# A minibinder against Streptomyces cholesterol esterase

Target, cholesterol esterase from Streptomyces (possibly one domain of it): MAFAGEVPVTVHAARVSASGVSASPSASGRGGLLPALATRMEQATIQDACVTSTAHLPVVGAVTAVVRIERASASGLTVEAGKATARSVQLSGAKFSTPQGSLQRPTGLFTVGAQKVSGSMVTTQPHAFTAGTITSRGVTIELHRGAGGCEGERPGE

Starting binder, 76 residues: SAEEFAELIAEFILEVFNGDPSSVTIELTKLDDGRYQINITYDDEDTPDRYRAVVIFEFDDDGVPFVDTLNLRQIN

Predicted starting complex, target first:
């Protein structure tokens, strides 16, 4: 499954965890000029997620889709996103490297590999993702007028 | 060097987690077992939220830094 969005998408999750993680700089979006980090994960799981997207339509006005997910797991997941927020993040077994072996800024030639990453109350706005397999449980989808969707702008409760 | 790596990690955290570069503090300590501890604090660029990151790392046999753990959390 893949996504490369032109409509903003916001993801809130109470918990995320991943293993076999690697991250490198990438260009995303149609123009390819937005700074982004491409993150690949051999296995990833999210819990209590809320995904929202709002589109502004000429006649109807703002329309928001809200997708709530109790749990989802993915293998071979790649996500391209800019900045994220979280209440906490734990990372173990990581290496930071460049092709030349020297330490450089992450926005240049920096590559990060990590054995495990987890976070709580995570919010991010992904630009694109692809996955080899996805399984999910407890999915509900709502569509309504107006902006907003997940309760509040704070990460999930 | 350990100091260079500490600065690199702080830059990485600021870019990934929307940190204000002017708010950063970095403290590097060498542990008794030969590993290093980095204590980083910073403020979010857009909100009054503050964060602390504690990084434990060591150099492998090739002199490449290897992070055993990184723990980042909101502290206010």

The site centers on a target strand running from T85 to F96. Binder strand 4 pairs with it through backbone hydrogen bonds, while binder helix 1 lies against target L37, F96, L103, F110 and V112. Every structure and outcome here is a computed prediction, with no binding measurements behind it. Each variant is made from the best design so far and compared with it.

## The paired strands and target K95

The first variant swaps I to F at position 9 and L to I at position 70. Binder I9 rests on target F96, and binder L70 both touches target L91 and pairs with its backbone. Predicted binding is greatly reduced. No reliable complex emerges, perhaps because a bulkier ring or a shifted branch point fits poorly between helix and strand.

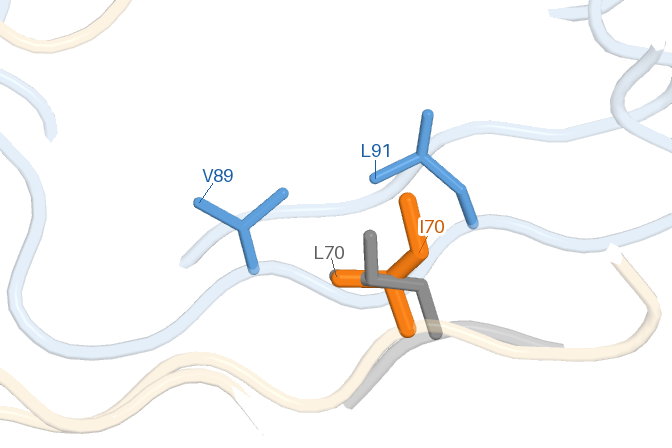
L to I at position 70 beside target V89 and L91, with the old side chain gray, the new one orange and target residues blue. Throughout, dashed lines are the polar contacts of just the one model drawn; only those that persist from model to model count as bonds in the text.

Next come E to D at position 11, Y to F at 51, D to E at 60 and F to Y at 66. Binder E11 and Y51 only graze the target, D60 forms a salt bridge with target K95, and F66 covers target G93, A94 and K95. This variant ranks better and is carried forward. E60 keeps the salt bridge, Y66 hydrogen-bonds to target Q115, and binder L8 now reaches target F96. The added hydroxyl may help, but the four swaps share the credit.

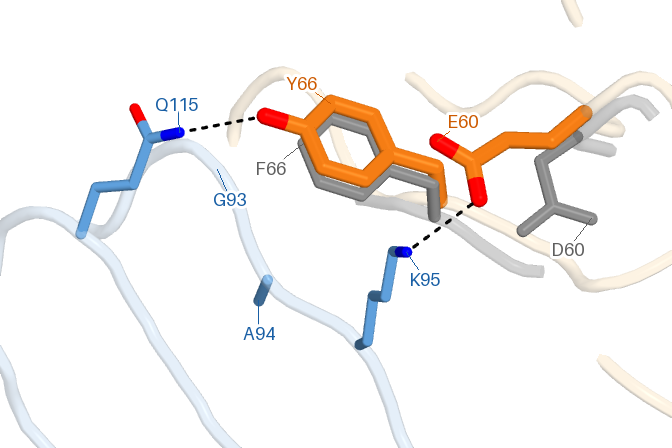
F to Y at position 66 and D to E at 60, with target G93, A94, K95 and Q115.

Those two positions change again: E to M at 60 and Y to V at 66. Both old residues contact target K95, and Y66 also reaches target G93 and Q115. The variant ranks far worse. V66 still touches G93 and K95, but the salt bridge and the Q115 hydrogen bond are gone. Losing these polar partners is a likely cause.

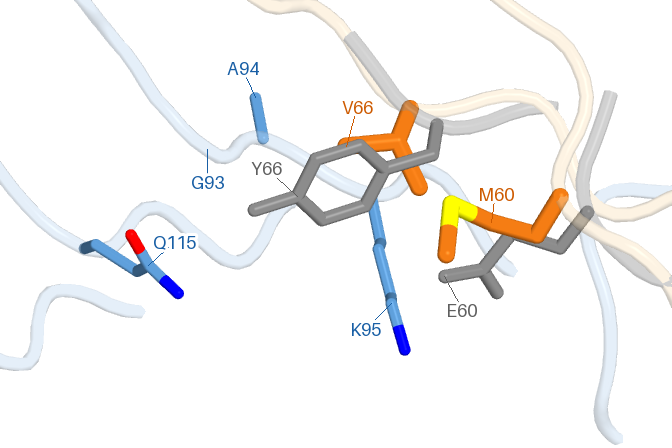
Y to V at position 66 and E to M at 60, with target G93, A94, K95 and Q115.

## The surface around target F96

Another variant takes F to D at position 12 and N to L at 71. Binder F12 sits against target F96, F110 and V112, whereas N71 just brushes target V89 and Q90. Predicted binding drops sharply, and the binder has no dependable placement. Position 12 is the likelier culprit, since burying a carboxylate among nonpolar side chains costs it its water.

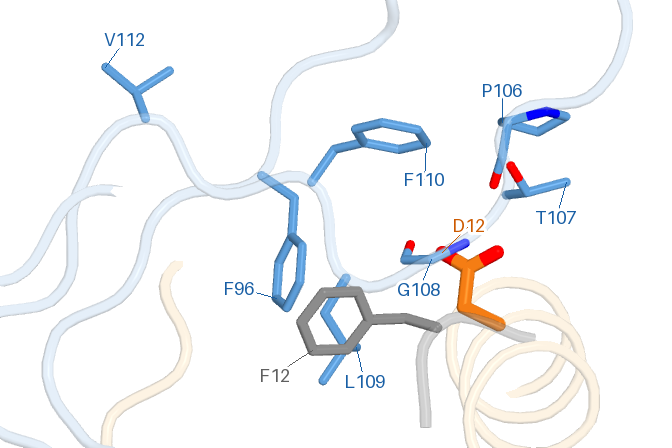
F to D at position 12, with target F96, F110 and V112.

Now consider D to F at position 11, E to M at 15 and V to E at 67. Binder D11 has no stable contact, and E15 grazes target P25 and K83. V67 pairs with the backbone of target G93 and A94, and its side chain meets A94 and F96. The result ranks far worse, with no trustworthy complex. A charge in the nonpolar spot at 67 is a plausible reason.

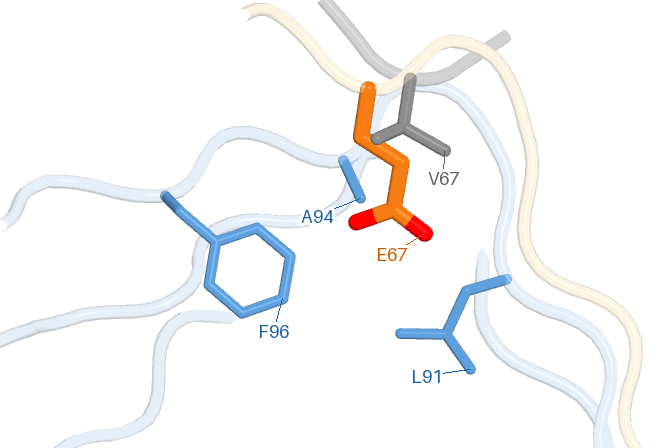
V to E at position 67, with target L91, A94 and F96.

A related variant combines I to L at position 9, E to M at 15, F to N at 51 and V to D at 67. Binder I9 and V67 both touch target F96, while E15 and F51 make only glancing contacts. Predicted binding is greatly reduced, and the binder's position becomes uncertain. This fits a dislike of acids at 67, although both acidic variants also carry M15.

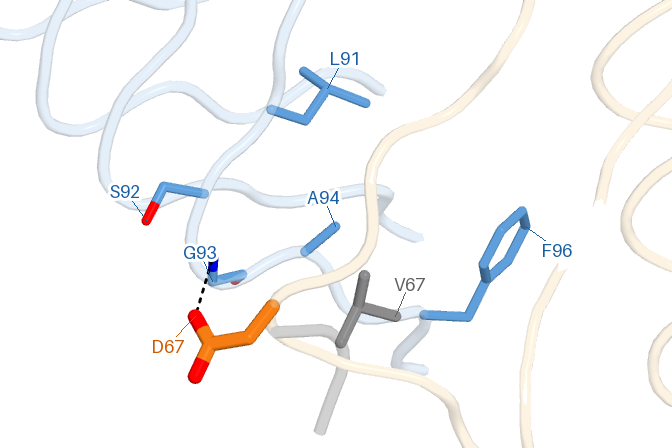
V to D at position 67, with target L91, G93, A94 and F96.

## Along binder strand 4

The next swaps are L to M at position 14, E to I at 15, L to I at 72 and Q to N at 74. Binder L14 and E15 lightly touch target K83, and L72 and Q74 pair with the backbones of target V89 and R87, respectively. The variant ranks far worse. Yet both backbone pairings survive, and I72 even packs against V89, so the contacts do not explain the drop.

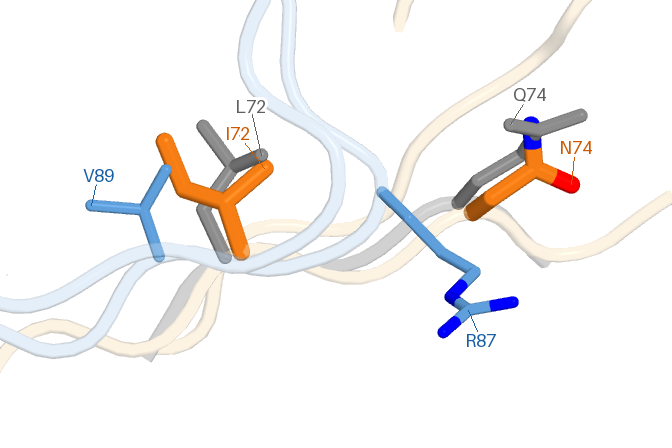
L to I at position 72 and Q to N at 74, with target R87 and V89.

Take I to L at position 9, L to Y at 70, N to D at 71 and Q to T at 74. Binder I9 touches target F96, and the other three line the target strand from R87 to L91. Predicted binding falls steeply, leaving no credible arrangement of the chains. Tyrosine may be too large and polar beside target L91, but any of the four swaps could contribute.

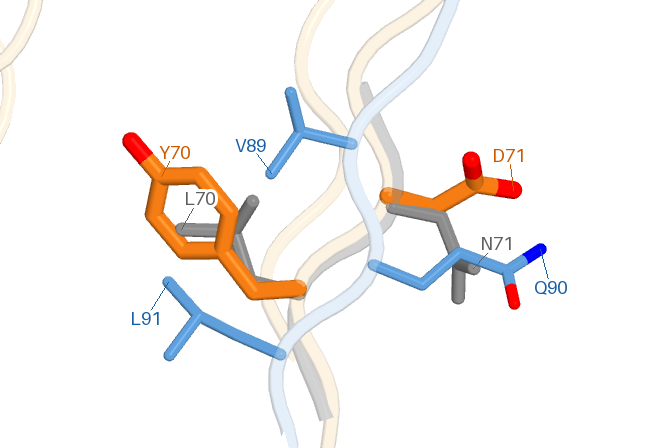
L to Y at position 70 and N to D at 71, with target V89, Q90 and L91.

Two swaps follow, L to F at position 8 and D to H at 68. Binder L8 touches target F96 and F110, and D68 makes a backbone hydrogen bond to target G93. This variant ranks better and becomes the best design so far. F8 contacts target F96 and T98, while H68 keeps the backbone bond. The ring may fill the space beside F96 more fully, though removing the charge at 68 could also matter.

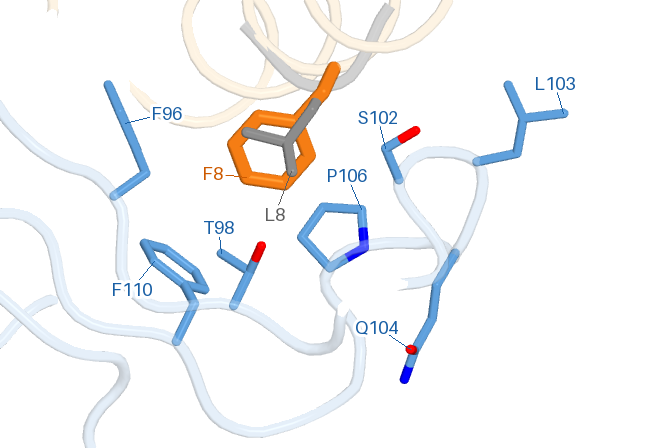
L to F at position 8, with target F96, T98, L103 and F110.

Then come F to M at position 17 and V to L at 67. Binder F17 leans on target V89, and V67 on target A94 and F96. Predicted binding is essentially unchanged, so neither swap is kept. M17 spreads over target T85, A86 and V89, while L67 keeps its backbone bonds and A94 contact but loses F96. Unlike the acids, another nonpolar residue seems tolerable at 67.

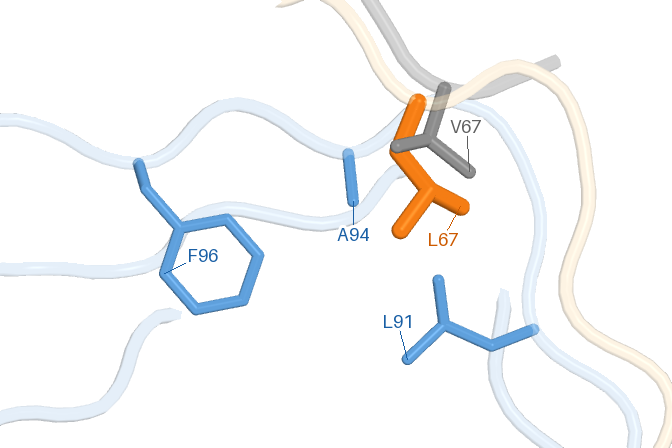
V to L at position 67, with target L91, A94 and F96.

## Binder helix 1 near target L37 and K83

This variant swaps E to P at position 7, V to Y at 16, Y to D at 66 and H to N at 68. Binder E7 grazes target L103, and Y66 covers target G93 and K95. V16 and H68 bond to the backbones of target A84 and G93, respectively. It ranks far worse. Y16 adds contacts with target L37 and F110, but D66 loses G93. The missing ring at 66 may be to blame, as may proline, which lacks the amide hydrogen a helix uses.

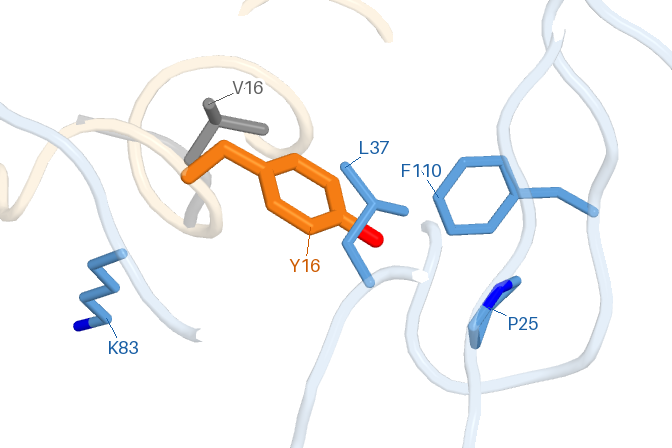
V to Y at position 16, with target P25, L37, K83 and F110.

The next set is S to G at position 1, E to R at 3 and E to F at 15. Binder S1 and E3 have no lasting target contact, and E15 has a backbone hydrogen bond with target K83. Predicted binding is improved, and all three swaps are carried forward. F15 keeps that bond and nestles against target P25, P35, A36, L37 and F110, while binder F17 gains a backbone bond to K83. Since G1 and R3 make no steady contact, the ring covering this nonpolar patch is the likeliest explanation, though it is not tested alone.

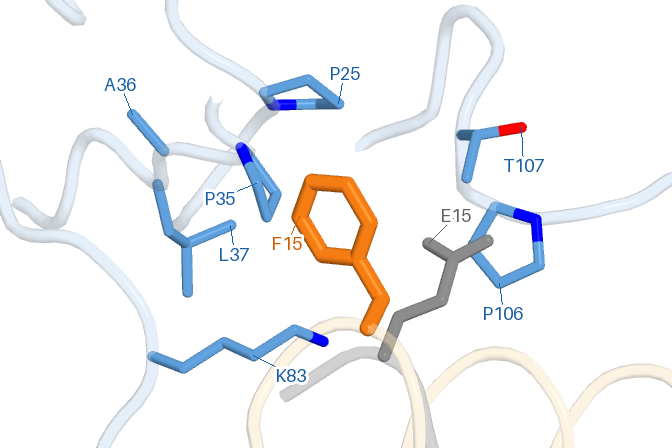
E to F at position 15, with target P25, P35, A36, L37 and K83.

## Beside target S88 and Q90

Here the swaps are N to R at position 71 and R to K at 73. Binder N71 skims target V89 and Q90, and R73 skims target R87 and S88. The variant ranks about level and is not adopted. R71 now lies against Q90, while K73 still makes only light contact. These side chains probably point away from the nonpolar core, as alternate residues of a strand do.

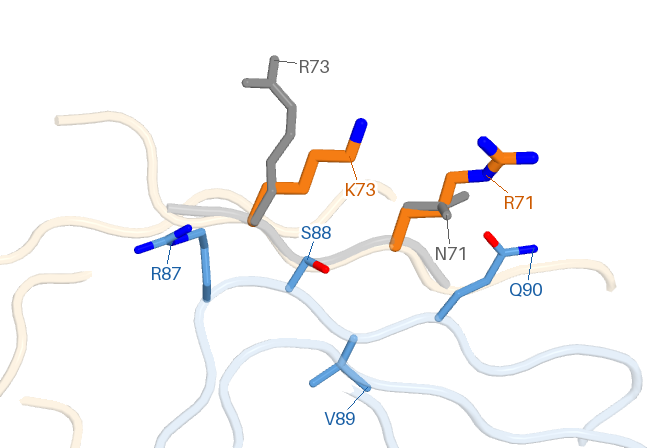
N to R at position 71 and R to K at 73, with target R87, S88, V89 and Q90.

The same lightly touching pair changes again, N to F at position 71 and R to Y at 73. Predicted binding hardly moves, and the best design so far stands. F71 meets target Q90 and Y73 meets target S88, but binder Q74 stops packing against target R87. Covering these polar residues apparently earns little.

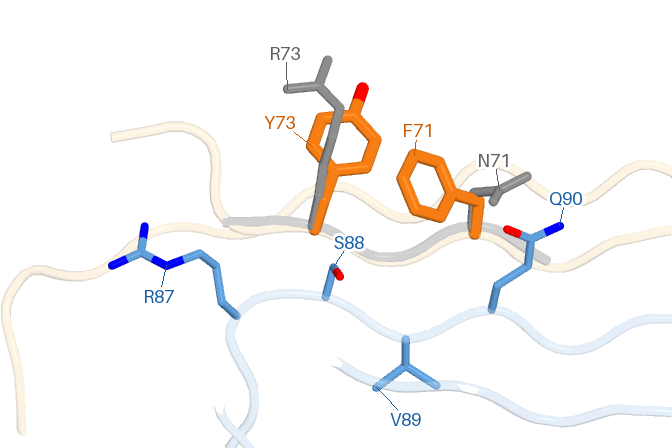
N to F at position 71 and R to Y at 73, with target R87, S88, V89 and Q90.

## Around binder position 15

Another variant has D to V at position 11, V to L at 16 and D to Y at 49. Binder D11 now rests on target P106, V16 bonds to the backbone of target A84, and D49 has no steady contact. Predicted binding is greatly reduced. V11 still touches P106, but L16 loses the A84 bond, binder L14 loses its backbone bond to target K83, and F15 leaves target P35 and L37. The longer side chain at 16 may shift this end of the helix.

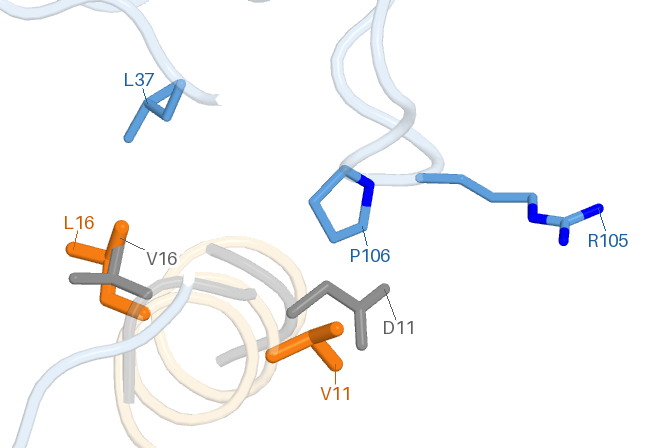
V to L at position 16 and D to V at 11, with target L37, R105 and P106.

Consider F to K at position 15, Y to N at 66, L to F at 70 and L to I at 72. Binder F15 fills the patch around target L37, Y66 covers target G93 and K95, and L70 and L72 pair with target L91 and V89. The variant ranks far worse. K15 merely brushes target K83, N66 loses steady contact, and binder L14, F17 and V67 lose backbone bonds. F70 newly reaches target F96, but this probably cannot offset removing the rings at 15 and 66.

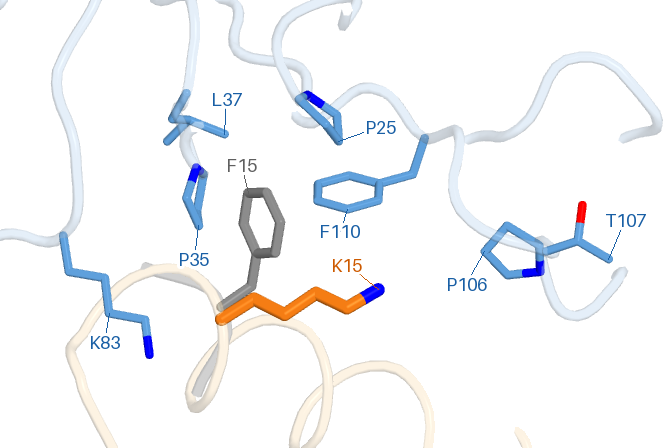
F to K at position 15, with target P25, P35, L37, K83 and F110.

## What the target asks of a binder

The overall best design carries G1, R3, F8, D11, F15, F51, E60, Y66 and H68. It ranks far better than the start, and its interface is predicted with confidence.

Final binder: GAREFAEFIADFILFVFNGDPSSVTIELTKLDDGRYQINITYDDEDTPDRFRAVVIFEFEDDGVPYVHTLNLRQIN

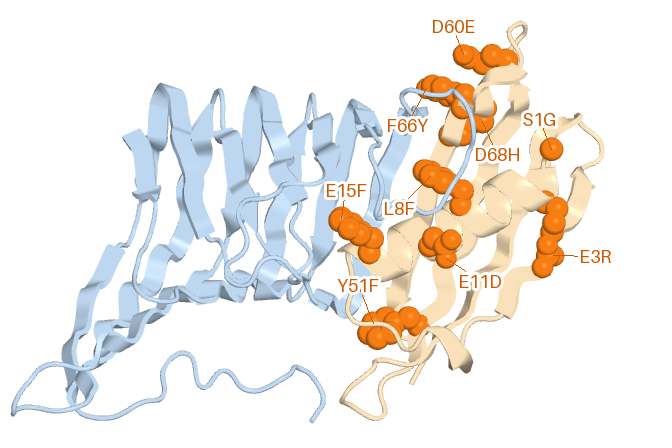
The whole final complex, with the target pale blue, the binder pale orange and side chains that differ from the start as orange spheres.

The predictions favor a strand paired with the target backbone through binder positions 67, 68, 70, 72 and 74, beside a helix rich in aromatic residues. Binder F5, F8, I9 and F12 surround target F96, and F15 covers the patch from target P25 to L37. Methionine, isoleucine and lysine at 15 appear only in much poorer variants.

They also favor an acid at binder position 60 and an aromatic ring at 66, both facing target K95, and valine or leucine at 67. Positions 71 and 73 accept basic or aromatic residues without predicted gain.

The predictions argue against acids at binder positions 12 and 67, small residues at 66 and proline within the helix. Every variant that replaces binder I9, V16, L70, L72 or Q74 ranks far worse. Those swaps always come with others, so keeping these residues is a precaution rather than a demonstrated requirement.